Mutating a minibinder against UPF0225 protein HALO4296

The target was UPF0225 protein HALO4296 from Gammaproteobacteria: MTPTTDLSCPCGSHLTLEQCCGRYHQGELAPTPEALMRSRYAAFVLGLTDYLLATWHPSTRPGELTPDPEAEWKSLSIVAAEPPREDTGYVHFKACFYERGREQGGAKKRWHVLEEVSRFVKEQQRWWYIDGTPTLSRLKPGRNDPCLCGSGRKLKRCCGG

The starting binder had this sequence: QLLEELERLLRRALAFFGMEDPPPLLEDFRALTIRIIGDDDDVVRFEFRPGGNPNRRFILEFDNADDEEDREIVELLRRLYEERRRAQ

Predicted structure:
Amino acid sequence: MTPTTDLSCPCGSHLTLEQCCGRYHQGELAPTPEALMRSRYAAFVLGLTDYLLATWHPSTRPGELTPDPEAEWKSLSIVAAEPPREDTGYVHFKACFYERGREQGGAKKRWHVLEEVSRFVKEQQRWWYIDGTPTLSRLKPGRNDPCLCGSGRKLKRCCGG
Amino acid sequence: QLLEELERLLRRALAFFGMEDPPPLLEDFRALTIRIIGDDDDVVRFEFRPGGNPNRRFILEFDNADDEEDREIVELLRRLYEERRRAQ
Repeated sequence: MTPTTDLSCPCGSHLTLEQCCGRYHQGELAPTPEALMRSRYAAFVLGLTDYLLATWHPSTRPGELTPDPEAEWKSLSIVAAEPPREDTGYVHFKACFYERGREQGGAKKRWHVLEEVSRFVKEQQRWWYIDGTPTLSRLKPGRNDPCLCGSGRKLKRCCGG
Repeated sequence: QLLEELERLLRRALAFFGMEDPPPLLEDFRALTIRIIGDDDDVVRFEFRPGGNPNRRFILEFDNADDEEDREIVELLRRLYEERRRAQ
């Protein structure tokens, strides 16, 4: 997927990318763990691997990061983002995606949720992502359920159609 | 193929986790430490630690109720877990 200048940031804020996470991708420092987490999710959706590595604390940063090309990310939900205590913050999120490329006749999309409580630290006036323990699980939404993308439409009339 | 689906799930989790110089997953499956951390009638959870690193772990959660593929993957993972436990 190629980034566009449409009205929606991938993080689900209902602001445009340029008014939301795009600012951080261009160099503005995220002011809170939640803002950083949202910007990292948006970067993951958009394939901005350099941003993900640059915001990862050096003590835990991986040598390389290869996004899963088969994942079509559709939504982010912030379950909890308590105010940080001094220089440490936690953000609990869920992100939903489905597997791309399974286009057999009658094939149903395979939906997954990635859930993590992410730990952040503030050092020298900037927030860093440290780590978390991700949980990957499968979802089986019904055709008449609200779409997992958060549009409010039934699945069959949105991402399931 | 069941093993291929398990590999895809593991690769998906590892991609988010960020593995340095990631090898082919099938060859490294034996390098993953596996632990069962939740097992009830409806949900089974497996914790994985790549390369045995205690600070890098992820969890796969399966709905063991009505999904045949999930049940088959859980059975495969239980068998692999038991084989490793006995070998130690």

All structures and binding effects described here were computed, not measured.

The first mutant, with L to W at position 60 and E to Q at position 61, was predicted to preserve affinity, so the starting binder remained the parent sequence. In the binder's third strand, W60 rested on target L136 as leucine had. Q61 lost contact with target S137 but kept a backbone hydrogen bond to L136, a bond that needs no particular side chain.

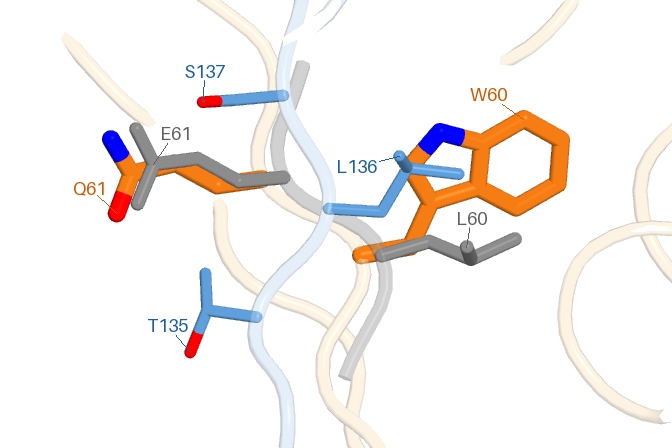
L to W at position 60 and E to Q at position 61, with old side chains gray, new ones orange, and target T135, L136 and S137 blue. Each close-up shows one of several predicted models, with close polar atoms joined by dashes; a bond that most other predictions lack is treated as absent in the text.

With G to S at position 18 and E to P at position 20, the modelled hold was neither firmer nor looser, and the parent sequence stayed. In this binder loop, S18 reached target W56 and P62, while P20 gave up glutamate's contact with target G63. Gain and loss may have cancelled.

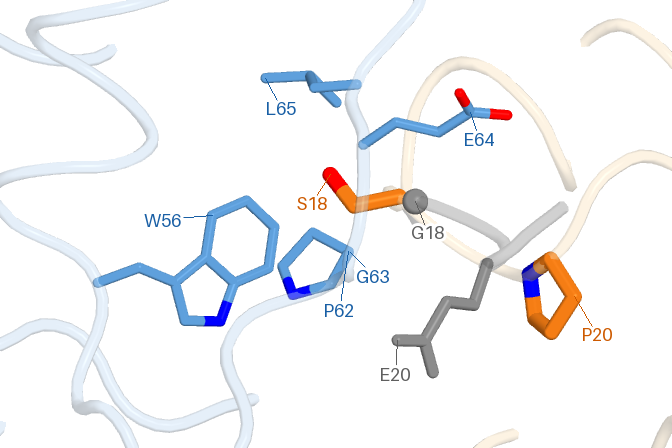
G to S at position 18 and E to P at position 20, near target W56, P62 and G63.

Introducing R to E at position 12, A to V at position 15 and E to D at position 61 severely impaired predicted binding. No reliable complex emerged, so the new contacts were unknown. Binder R12 had formed salt bridges with target D68, E70 and E99, making repulsion of the new glutamate a plausible cause, though the other mutations may have contributed.

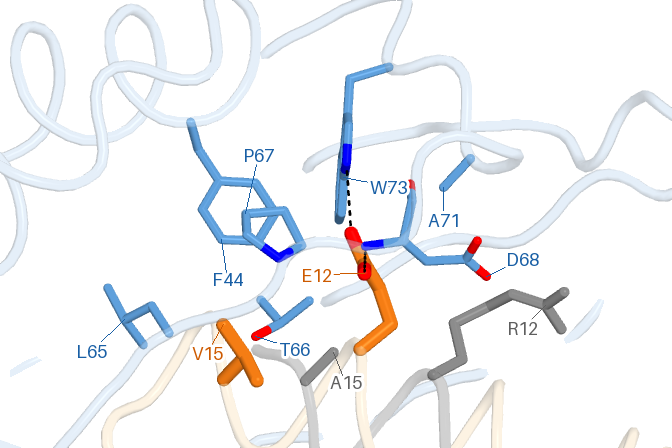
R to E at position 12 and A to V at position 15, near target F44, D68 and W73.

Next came F to Q at position 16, R to L at position 45 and I to M at position 59: computed binding worsened. Binder F16 had lain against target F44 and L114, whereas Q16 met D68 and W73. Binder M59 kept isoleucine's contacts and L45 only grazed the target, so losing the aromatic ring from hydrophobic surroundings seemed the likeliest cost.

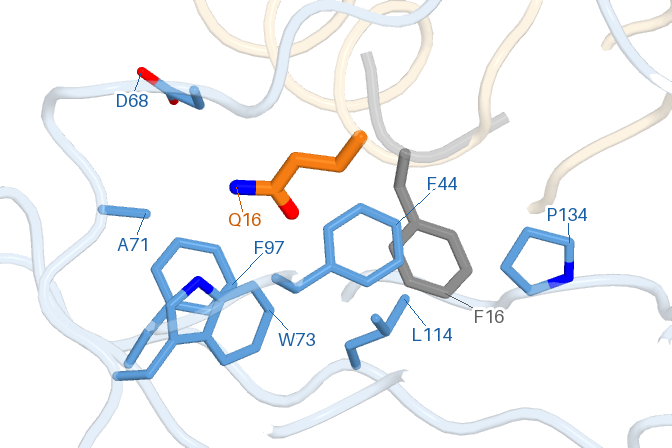
F to Q at position 16, with target F44, D68, W73 and L114.

After R to D at position 57 and L to K at position 60, predicted binding deteriorated. Binder D57 lost arginine's hydrogen bond and packing with target T133. K60 still reached target L136, but brought a charge toward that hydrophobic side chain. Either mutation could have been responsible.

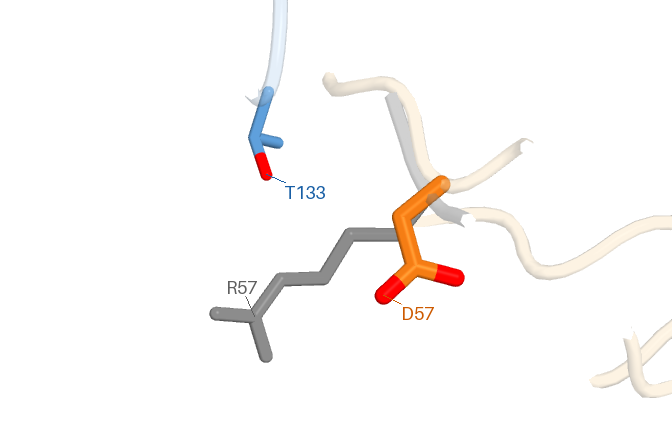
R to D at position 57, beside target T133.

For the mutant with E to F at position 20, P to V at position 22 and I to V at position 59, expected affinity stayed level, and the parent sequence was retained. Binder F20 exchanged target G63 for P62, E64 and L65, while V22 remained off the interface. Binder V59 lost target T133 but kept its packing on T135 and backbone hydrogen bonds with P134 and L136, which apparently sufficed.

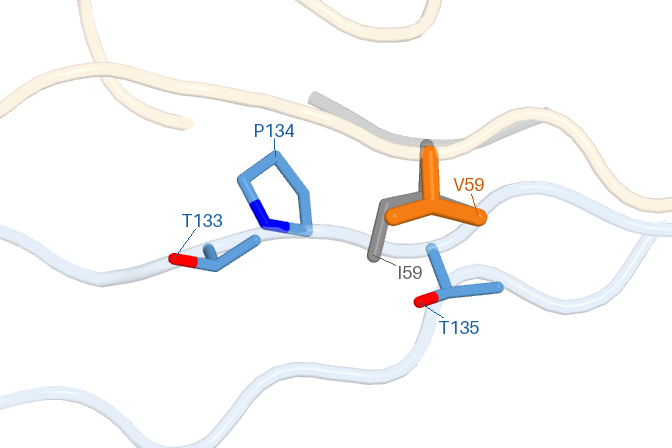
I to V at position 59, with target T133, P134 and T135.

The mutant combining F to Q at position 29, D to N at position 42 and A to L at position 65 was predicted to enhance affinity and became the parent sequence. None of these binder loop positions steadily touched the target before or after, and some contacts elsewhere disappeared. The contacts did not explain this gain.

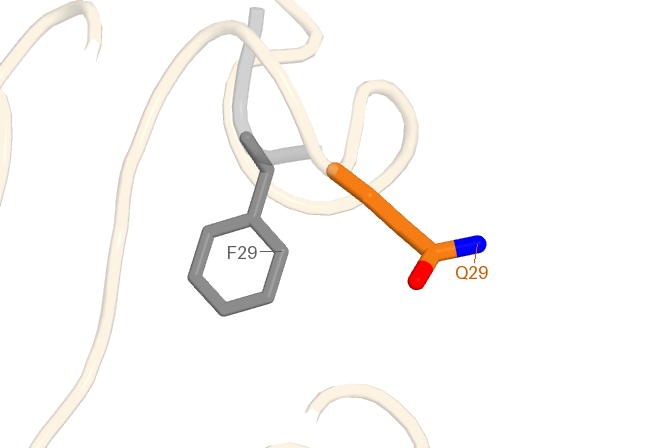
F to Q at position 29, with the old binder overlaid on the new pose and no target residue near enough to draw.

With A to G at position 15, N to R at position 53 and F to L at position 58, the modelled hold was looser than that of the parent sequence. The binder shifted, although position 15 still only brushed the target, 53 stayed clear and 58 still met target P134. Glycine may have destabilized the first helix, or leucine may have covered the proline less well.

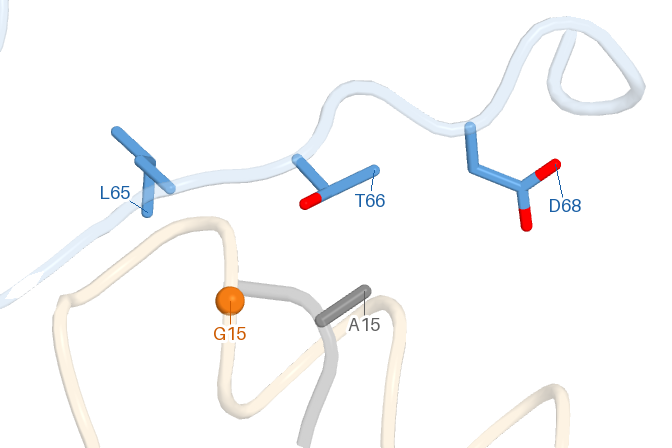
A to G at position 15, near target L65, T66 and D68.

Introducing F to G at position 17, G to H at position 18 and F to L at position 58 impaired predicted binding. Both binder phenylalanines had rested on target P134. L58 still did, but G17 and H18 merely skimmed target T66. Aromatic rings pack well against proline, so thinner coverage of P134 offered one explanation.

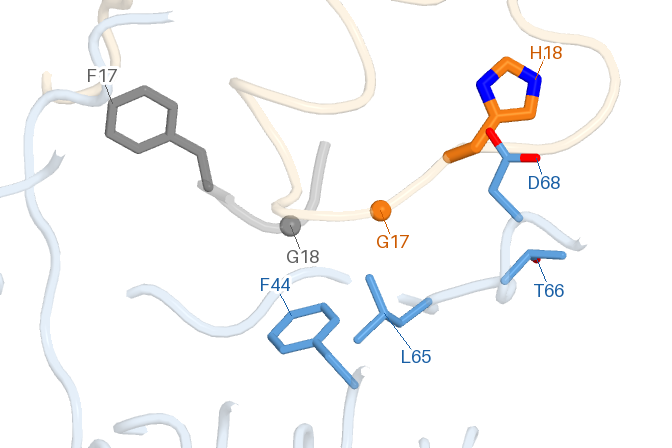
F to G at position 17 and G to H at position 18, near target L65 and T66, with the old binder overlaid on the new pose.

Then came A to K at position 13, L to I at position 60 and D to E at position 67: computed binding worsened. Binder I60 largely withdrew from target L136 while K13 moved against it, probably a poor exchange for a hydrophobic residue. Binder E67 formed salt bridges with target R110 and R138 instead of K140, and binder E5 lost its bridge to R110.

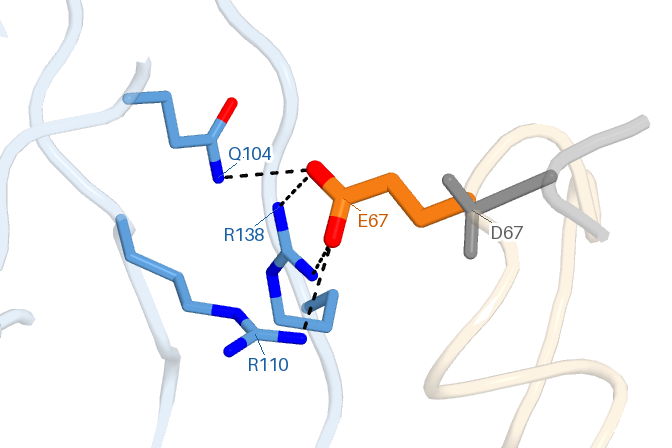
D to E at position 67, near target R110 and R138, with the old binder overlaid on the new pose.

After F to V at position 17 and I to W at position 73, predicted binding improved, and this mutant became the parent sequence. Binder V17 kept contact with target P134 and added E116, whereas W73, like isoleucine, scarcely reached target R138. The binder shifted, settling its L9 against target F97, H112 and L136. The smaller valine may have let the first helix seat better, but neither mutation was tested alone.

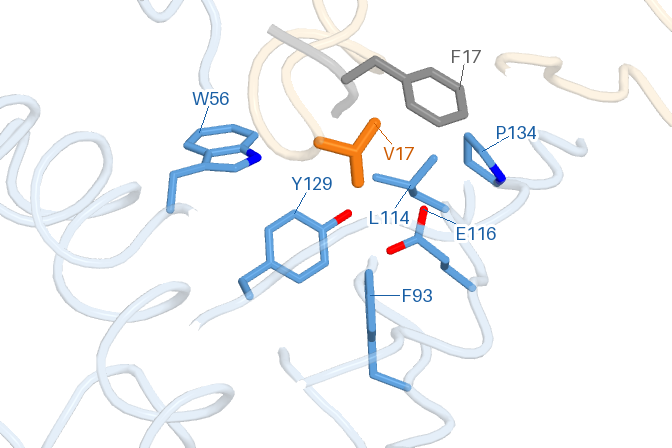
F to V at position 17, near target E116 and P134, with the old binder overlaid on the new pose.

For L to Q at position 9 with E to Y at position 61, expected affinity fell sharply. Binder Q9 traded leucine's packing on target F97, H112 and L136 for a hydrogen bond to E99. Since binder Y61 kept its backbone bond and added contacts with target T135 and S137, the lost hydrophobic packing seemed the likelier cause.

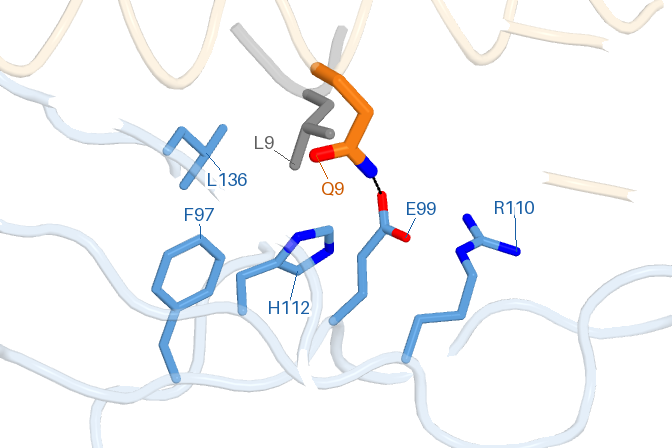
L to Q at position 9, with target F97, E99, H112 and L136.

The mutant with R to I at position 12 and G to K at position 51 was predicted to preserve affinity and was not carried forward. Binder I12 lost the salt bridges to target D68 and E99 but lay against D68, A71 and F97; K51 made no lasting contact. Arginine was therefore dispensable here, perhaps because packing compensated and binder R8 took over the bridge to target E99.

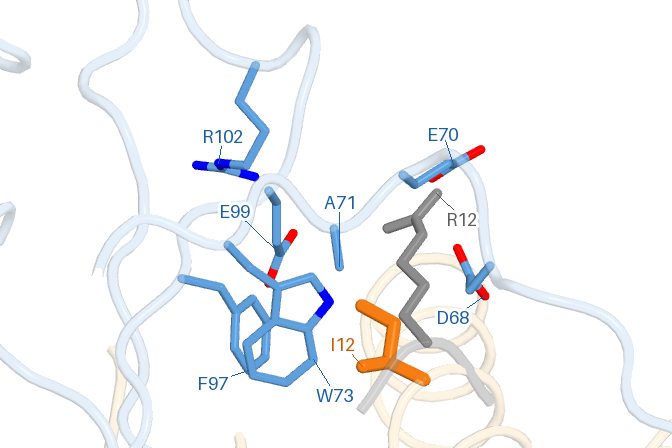
R to I at position 12, with target D68, A71, F97 and E99.

With V to G at position 17 and D to E at position 63, the modelled hold was far looser. Binder position 63 remained marginal to the interface, while G17 lost valine's packing on target E116 and P134. As in the earlier glycine mutant at this position, unfilled space or a less stable helix could have explained the loss.

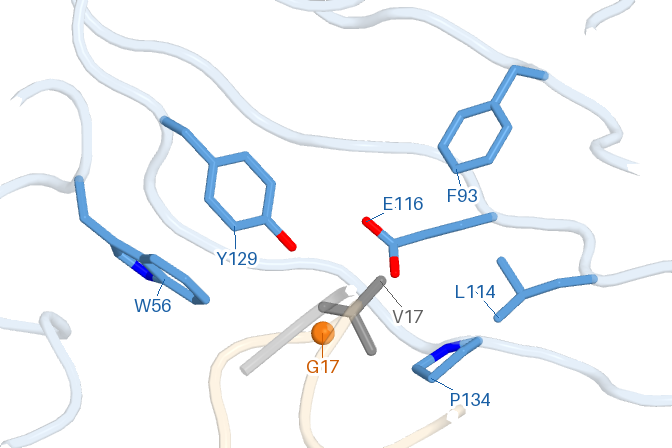
V to G at position 17, with target W56, E116, Y129 and P134.

Introducing E to D at position 5 and N to R at position 53 had no clear effect on predicted binding, leaving the parent sequence unchanged. The binder's acid switched its salt bridge from target R110 to R102, apparently an even trade, and position 53 stayed away from the interface.

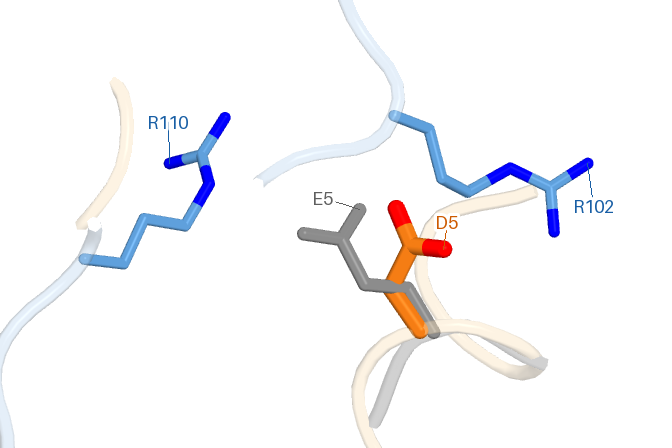
E to D at position 5, with target R102 and R110.

Next were A to G at position 15, L to V at position 60 and E to D at position 61: computed binding worsened greatly. Binder G15 lost alanine's contact with target F44, and V60 hardly reached target L136, although D61 kept its backbone bond. Trimming two hydrophobic contacts probably hurt, and glycine and aspartate also tend to suit helices and strands poorly.

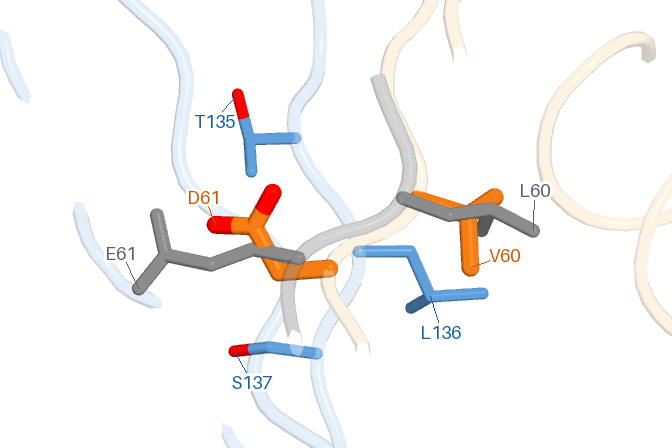
L to V at position 60 and E to D at position 61, beside target T135, L136 and S137.

After F to L at position 58, I to P at position 59 and D to E at position 70, predicted binding deteriorated severely. The binder could not be placed reliably. Its I59 had made backbone hydrogen bonds with target P134 and L136, and proline, lacking an amide hydrogen, probably disrupted that pairing. Binder F58's packing on target P134 and D70's salt bridges to target R138 and K140 may also have suffered.

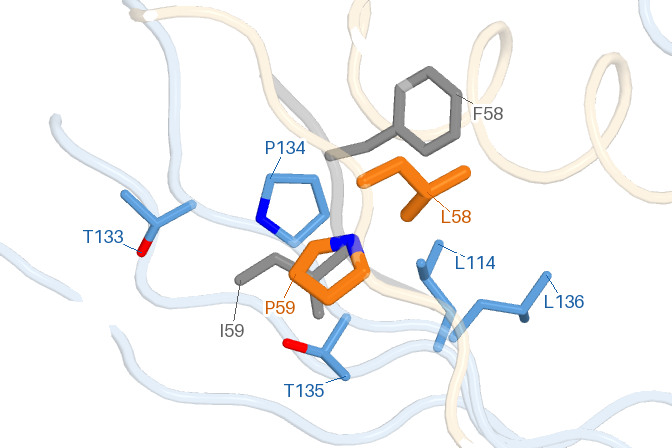
F to L at position 58 and I to P at position 59, beside target T133, P134, T135 and L136.

The best design overall, predicted to bind far better than the start, carried Q29, N42, L65, V17 and W73: QLLEELERLLRRALAFVGMEDPPPLLEDQRALTIRIIGDDDNVVRFEFRPGGNPNRRFILEFDNLDDEEDREWVELLRRLYEERRRAQ

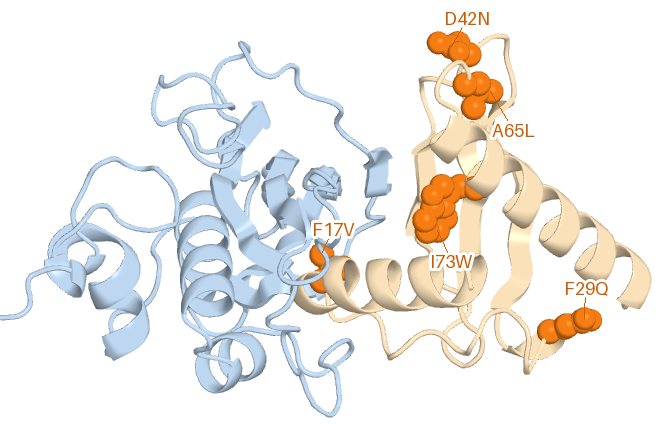
The final complex, with the target pale blue, the binder pale orange and side chains that differ from the start as orange spheres.

The predictions favored a binder whose first helix offered a hydrophobic face: L9 against target F97, H112 and L136; small A13 and A15 against target F97 and F44, respectively; aromatic F16 among target M37, Y41, F44, F93 and L114; and compact V17 against target E116 and P134. They also favored a strand pairing with the backbone of target P134 and L136 through binder positions 59 and 61. Along it, binder F58 covered P134, isoleucine or valine served at 59, and leucine or tryptophan at 60 reached L136. Around this core, binder acids at 5, 69 and 70 met target R110, R138 and K140, while position 12 accepted arginine or isoleucine.

Because mutations always came in groups, the cautions remained inferences. The predictions favored avoiding glutamine at binder positions 9 and 16, glycine at 15 and 17, acids at 12 and 57, lysine at 13 and 60, leucine at 58, beta-branched residues at 60, aspartate at 61, and proline within the pairing strand.